Mutating a nanobody against a Bacteroidales DUF5606 domain-containing protein

Target sequence, possibly one domain of the full protein: MFERILTISGKPGLYRLLSQGRNMFIVEAVDATKKRMPVYNSDKVVMLDDIAIYTDTEEIPLREVFAKIQEKEGGVLPFDMKAATPEELVEYFESVMPDYDRERVYLTHIKKIYAWYNILVENGVVDFTQEEVAEEAAE

Starting nanobody (VHH): QVQLVESGGGLVQPGRSLRLSCAASGYIFRINLMAWYRQAPGKQRELVASILGDSKTYYADSVKGRFTISRDNGKNTVYLQMNSLKPEDTAVYYCNVNFRSYWGQGTQVTVSS

The two are predicted to dock like this:
């Protein structure tokens, strides 16, 4: 499930929060290895469900960006990031996020979004729909 | 402006109970992980209890059977029910959500005769 997906500073790839242990948490690599490892309070961890993408008027949760890509493509992205030009990468992002804030969202961010999306879809994390959650309770 | 406010601490005699609360305000993202930590004077902050999603809980060995973590998604609030308190439980208790690097002021729990 997407709500368990996280990144760890200094470590490549994505991880899935699996369980809790003694004074640490257990995560699993989102790849073919499914390698498990501990994370500690001293590690710099970011849950992907805490990430938002800036637009001209609001912030859009990363989950919603992935949902838009999935709705359009139904699978992995239709291009090779190594072969695509910067202009092609930006054009594709504009097709999904026409209002994105170009002063705060750079090509490096866009490439990371694409890489994360492909990792997730390739490894069976494909449900990006947002159920009614704390957001409605806070209203 | 996401804020986490711990409350419910106090001075109690051994064997008594306290209920800690952590209210999250201004938080617009899903809270997937909640944890309680504590820090006694001169010691490192330690993980006491956590809840992942709605039901996966963990407890440090020193508190198993005495403490219960629970959450109320409708109020965006998490609780720590602390029964059979011991002097060793004396500490400042902090909550944390989704691995955020921010720590509040915490709530002091003092267990003393």

Residues are numbered sequentially along each chain, without an antibody scheme. The target's site combined nonpolar strand residues (Leu17, Phe25, Val45, Met47) with polar and charged ones, including Glu3, Arg4, Gln20, Asn41 and Asp50. The nanobody met it with all three binding loops (CDRs) and part of its framework.

All structures and binding effects here were computed, and none was measured. Each step mutated the working design, meaning the best nanobody so far.

Step 1. Leu33→Ile and Tyr59→Ala greatly reduced predicted binding. Leu33 in CDR1 had rested against the target's Leu17 and Phe25, whereas Tyr59 in CDR2 had no stable contact. The variant could not be placed reliably, so a poor fit of isoleucine's differently branched side chain was only one possible cause.

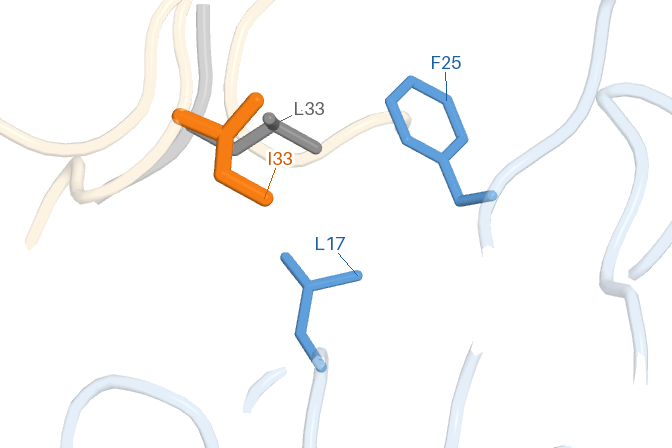
Leu33→Ile overlaid on the earlier pose near target Leu17 and Phe25, with the old side chain gray, the new one orange and target residues blue. Throughout, dashed lines are the polar contacts of just the one model drawn; the text follows the consensus of the predictions, so the two can differ.

Step 2. Leu52→Phe and Asn98→Pro gave much higher predicted affinity, and both entered the working design. In CDR2, Phe52 kept leucine's contacts with target Arg4 and Leu17 and added Leu18, Ser19 and Phe25. In CDR3, residue 98 moved from target Met47 and Asp50 to Phe25 as the pose shifted. Broader nonpolar contact may have helped, though neither mutation was tested alone.

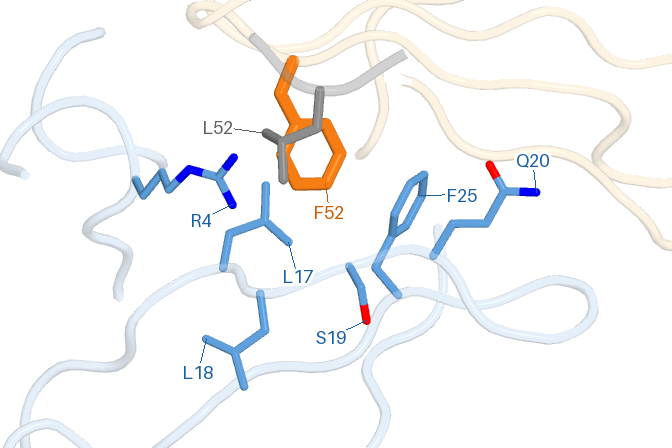
Leu52→Phe with target Arg4, Leu17, Leu18, Ser19 and Phe25.

Step 3. With Ser50→Arg and Phe52→Ile, predicted affinity was far lower. Ser50 in CDR2 had hydrogen-bonded to target Gln20 and lain against Phe25. No dependable pose emerged, but arginine may have crowded that spot while isoleucine lacked the reach of the aromatic ring.

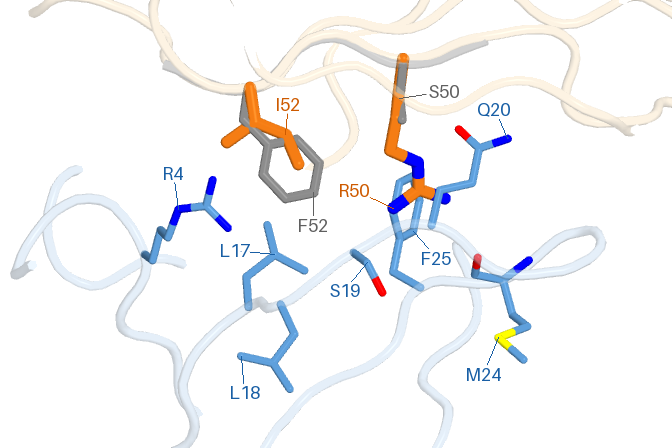
Ser50→Arg and Phe52→Ile on the earlier pose, with target Arg4, Leu17, Gln20 and Phe25.

Step 4. Asp54→Asn and Pro98→Ala sharply reduced predicted binding and left the pose uncertain. Asp54 in CDR2 had formed a salt bridge with target Arg4, which a neutral amide could not reproduce. Alanine also lacked the rigid ring that had met target Phe25. Either loss could have mattered.

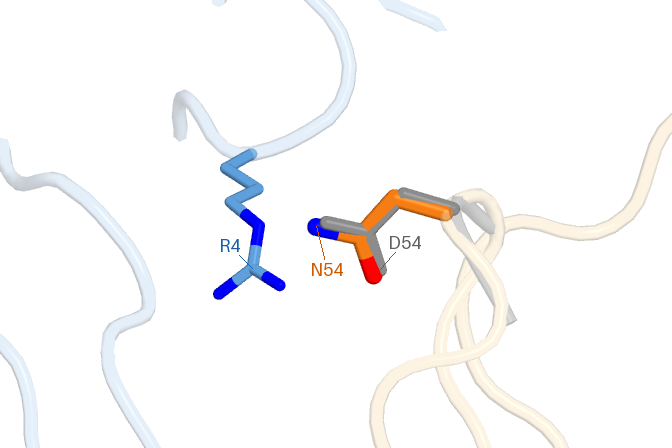
Asp54→Asn on the earlier pose, beside target Arg4.

Step 5. After Arg30→Tyr and Phe52→Lys, predicted affinity was much lower, with no trustworthy placement. Arg30 in CDR1 had been paired with target Glu131. Lysine at 52 would have put a positive charge near target Arg4 and nonpolar Leu17, plausibly a poor match for both.

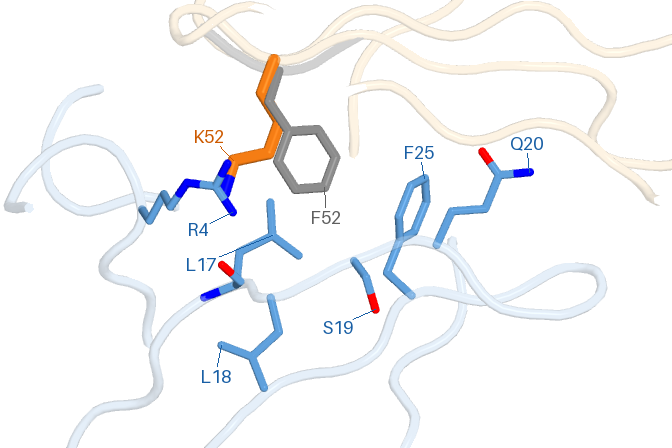
Phe52→Lys on the earlier pose, with target Arg4, Leu17 and Phe25.

Step 6. Phe29→Met and Tyr58→Thr strongly reduced predicted binding. In CDR1, methionine lost the ring's contacts with target Ala52 and Pro61. In CDR2, Thr58 stayed against target Ser19 and Gln20, exchanging a hydrogen bond to the Leu18 backbone for one to Gln20. The binder's Ser50 and Phe52 also left target Phe25, suggesting looser packing overall.

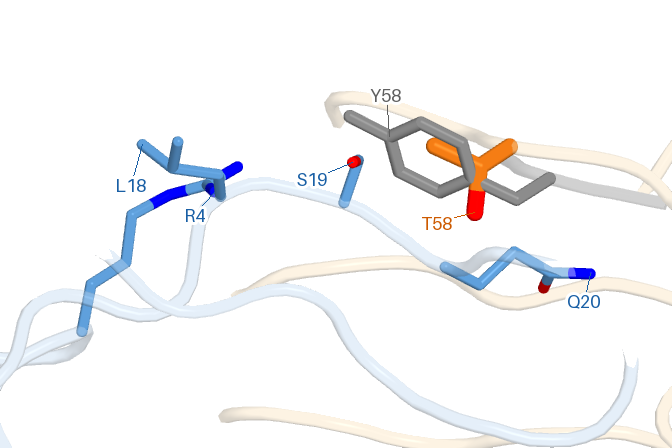
Tyr58→Thr with target Leu18, Ser19 and Gln20.

Step 7. Ile28→Tyr and Phe99→Tyr made predicted affinity far lower. Ile28 in CDR1 had only grazed target Glu59, but Phe99 in CDR3 had nestled among target Phe25, Val39, Tyr40, Asn41 and Val45. A hydroxyl may have been costly in that largely nonpolar setting, although the new pose was too uncertain to tell.

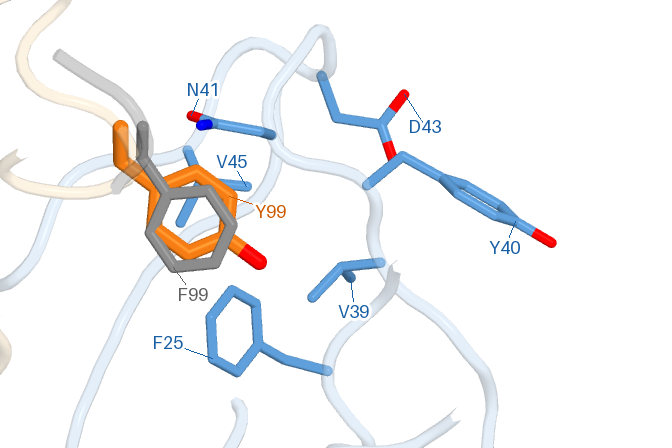
Phe99→Tyr on the earlier pose, with target Phe25, Val39, Asn41 and Val45.

Step 8. Ser50→Gly and Phe99→Val left predicted binding greatly reduced and the complex poorly defined. Glycine removed a hydroxyl beside target Gln20, and valine probably filled too little of the space the ring had occupied.

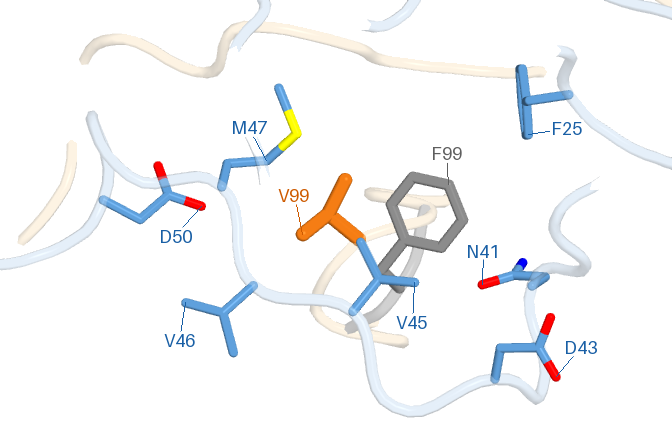
Phe99→Val on the earlier pose, with target Phe25, Val45 and Met47.

Step 9. Ile28→Thr and Tyr58→Phe improved predicted binding, and both were kept. Residue 28 still only brushed target Glu59. Phe58 gave up tyrosine's hydrogen bond to the target's Leu18 backbone but lay along Leu17 through Gln20. The binder's Asn32 also gained hydrogen bonds to target Glu3 and Asp50 while losing one to Asp49, so the benefit may have been spread across the interface.

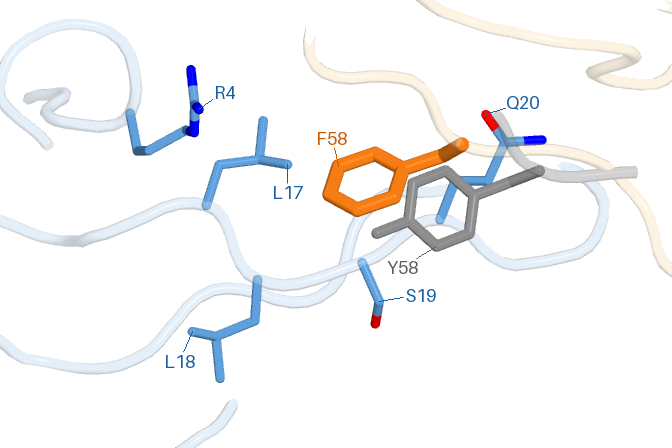
Tyr58→Phe with target Leu17, Leu18, Ser19 and Gln20.

Step 10. With Phe29→Leu and Tyr59→Arg, predicted affinity was much lower. Phe29 had leaned on target Ala52 and Glu59, whereas leucine scarcely reached Pro61. Residue 59 stayed marginal at target Gln20, making loss of the ring the likelier explanation.

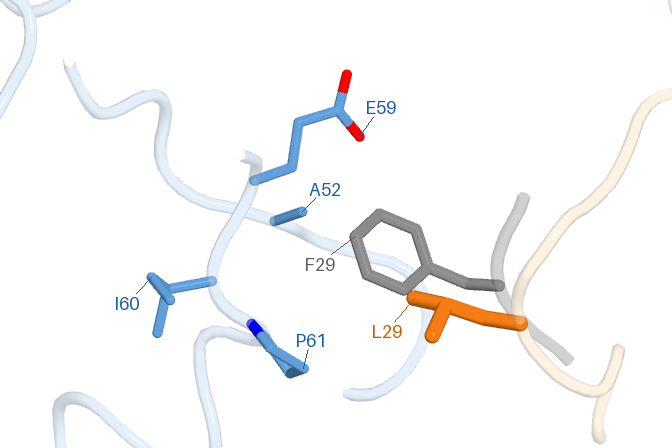
Phe29→Leu with target Ala52, Glu59 and Pro61.

Step 11. Arg30→Asn and Phe58→Ser reduced predicted binding. Arg30's salt bridge, by then with target Asp49, gave way to a faint contact with Asp50. Ser58 hydrogen-bonded to the target's Gln20 backbone but no longer covered Leu17, Leu18 or Ser19, apparently a poor exchange.

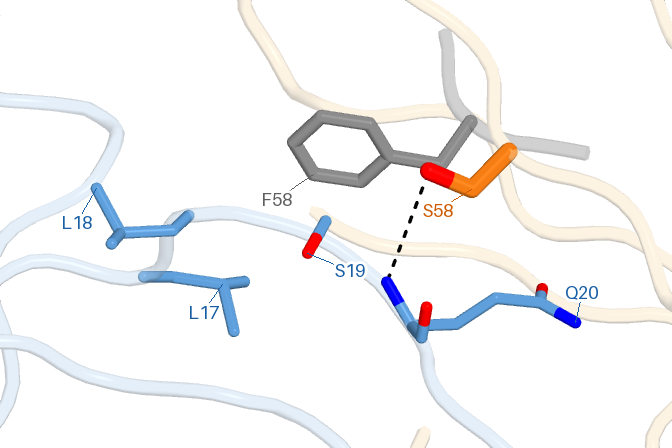
Phe58→Ser with target Leu17 through Gln20.

Step 12. Arg30→Gln and Phe58→Leu gave higher predicted affinity and were carried forward. Gln30 lost the bridge to target Asp49 but also escaped the like charge of target Arg63. Leu58 retained only target Ser19 and Gln20, so direct contacts did not readily explain the gain. Unlike in step 11, the binder's Asn32 kept its hydrogen bonds to target Glu3 and Asp50, which may partly explain the contrast.

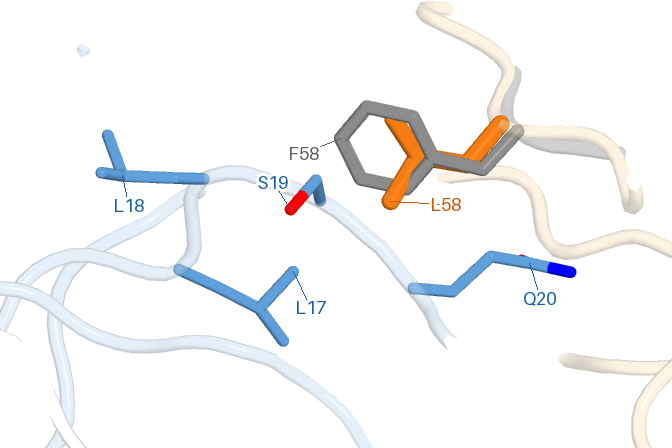
Phe58→Leu with target Leu17 through Gln20.

Step 13. Gln30→Lys and Asp54→Thr reduced predicted binding by a wide margin. Lys30 restored a salt bridge to target Asp49, while Thr54 lost the one to target Arg4 and found no lasting partner. Together with step 4, this suggested that the Arg4 bridge was the more valuable.

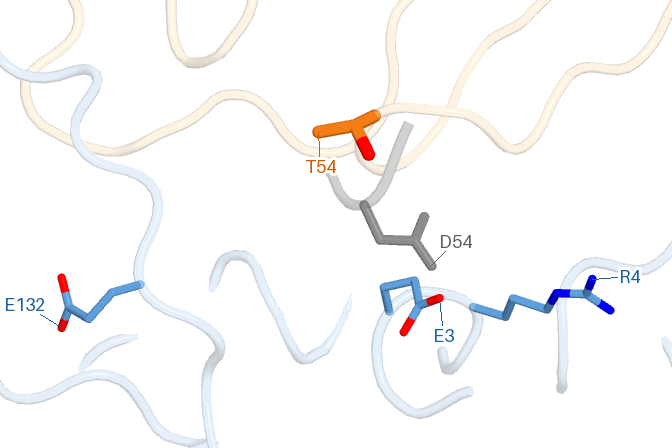
Asp54→Thr with target Glu3 and Arg4.

Step 14. After Phe29→His and Lys56→Ile, predicted affinity was lower. Phe29 had spanned target Ala52, Glu59 and Pro61, but the more polar histidine only skimmed Glu59. In CDR2, residue 56 switched from target Arg4 to Glu3. The lost ring contacts were a plausible cause, though not an isolated one.

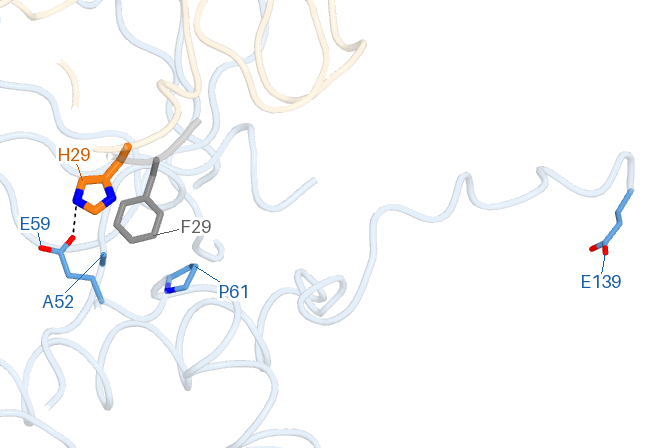
Phe29→His with target Ala52, Glu59 and Pro61.

Step 15. Ser50→Tyr and Phe99→Ile greatly reduced predicted binding, and no reliable pose was found. Tyrosine may have been too bulky beside target Gln20, and isoleucine too compact to replace a ring whose contacts by then included target Met47.

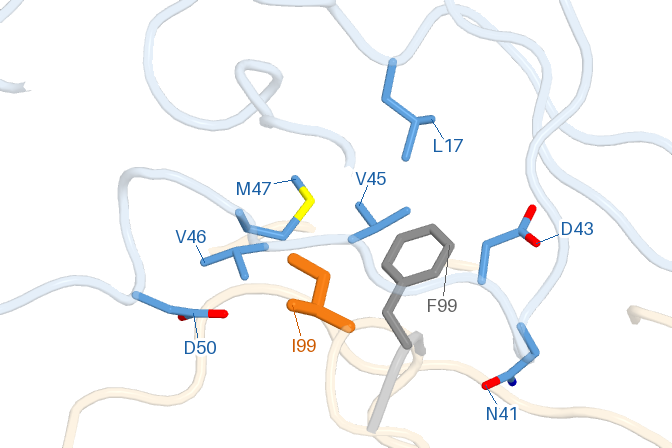
Phe99→Ile on the earlier pose, with target Asn41, Val45 and Met47.

Step 16. With Phe29→Tyr and Phe99→Tyr, predicted affinity was far lower. Tyr29 kept only a glancing contact with target Glu59. Tyr99 held most of its neighbours but lost target Met47, and the binder's Tyr37 and Asn96 lost their hydrogen bonds to target Asn41. Just two added hydroxyls seemed enough to disturb the fit.

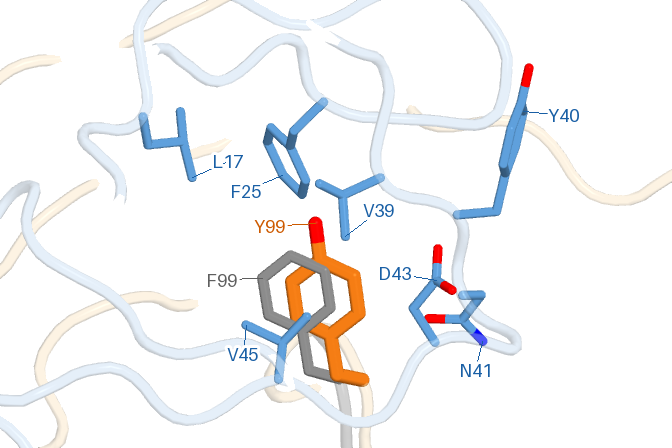
Phe99→Tyr with target Phe25, Val39, Tyr40, Asn41 and Val45.

Step 17. Thr28→Ile and Leu33→Pro sharply reduced predicted binding. Residue 28 lost its slight contact with target Glu59, and residue 33 left target Phe25 for a light touch on Met47. Neighbouring Asn32 lost contacts with target Glu3 and Asp49, perhaps because proline constrained the CDR1 backbone.

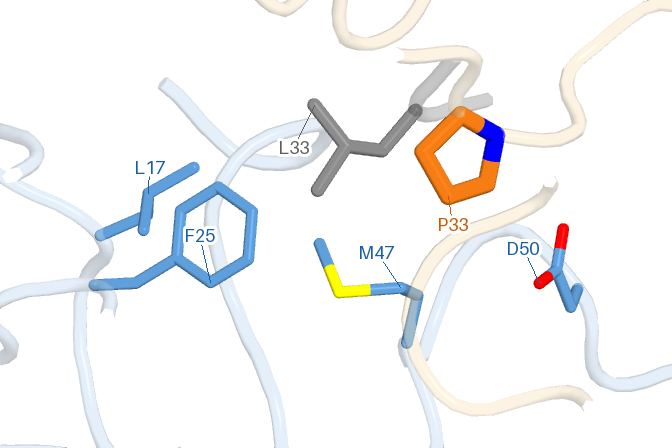
Leu33→Pro with target Leu17, Phe25 and Met47.

Step 18. Ser50→Gln and Phe99→Ile gave much lower predicted affinity, with no well-defined complex. Glutamine could still form hydrogen bonds, but may have been too long to take serine's place beside target Gln20. As in step 15, losing the ring at 99 might also have sufficed.

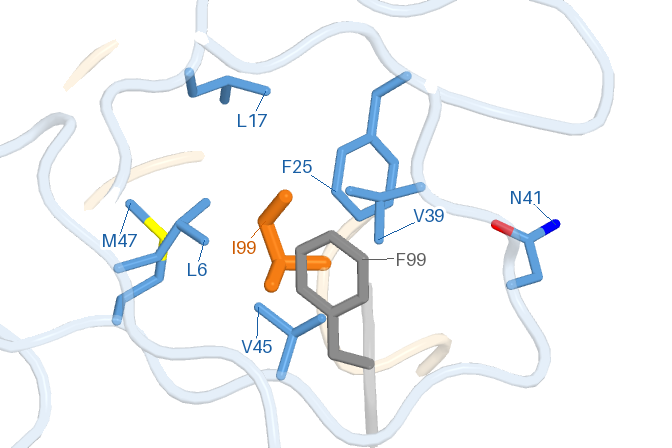
Phe99→Ile with target Phe25, Val39, Val45 and Met47.

The best design came from step 12. It carried Ile28→Thr, Arg30→Gln, Leu52→Phe, Tyr58→Leu and Asn98→Pro, and had a confidently modelled interface and far higher predicted affinity than the starting nanobody.

Final sequence: QVQLVESGGGLVQPGRSLRLSCAASGYTFQINLMAWYRQAPGKQRELVASIFGDSKTLYADSVKGRFTISRDNGKNTVYLQMNSLKPEDTAVYYCNVPFRSYWGQGTQVTVSS

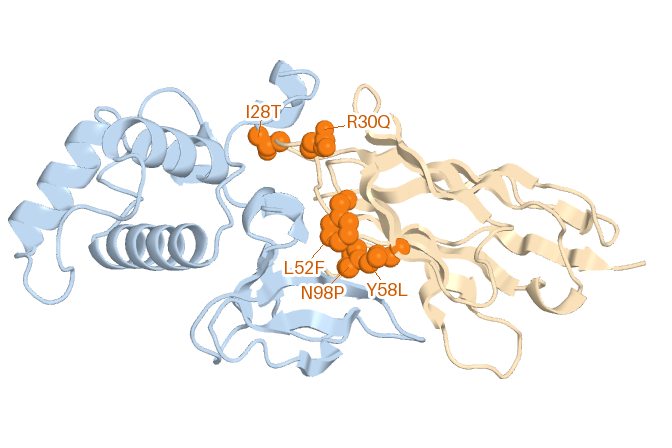
The whole final complex, with the target pale blue, the binder pale orange and side chains that differ from the start as orange spheres.

Against this target, the predictions favored closely fitted nonpolar side chains. These were the binder's Phe99 among target Phe25, Val39, Val45 and Met47, its Leu33 and Pro98 on target Phe25, its Phe52 against target Arg4 and Leu17, and its Phe29 over target Ala52 and Pro61. At binder position 58, beside target Ser19 and Gln20, designs with leucine or phenylalanine fared best.

The favored polar contacts joined the binder's small Ser50 to target Gln20, its acidic Asp54 to target Arg4, its Asn32 to target Glu3 and Asp50, and its Tyr37 and Asn96 to target Asn41. Binder position 30 needed no salt bridge.

The predictions argued against replacing the binder's phenylalanines at 29, 52 or 99, reshaping Leu33, resizing Ser50, neutralizing Asp54 or putting a small polar residue at 58. Because every step changed two residues, each of these preferences remained an inference from paired mutations.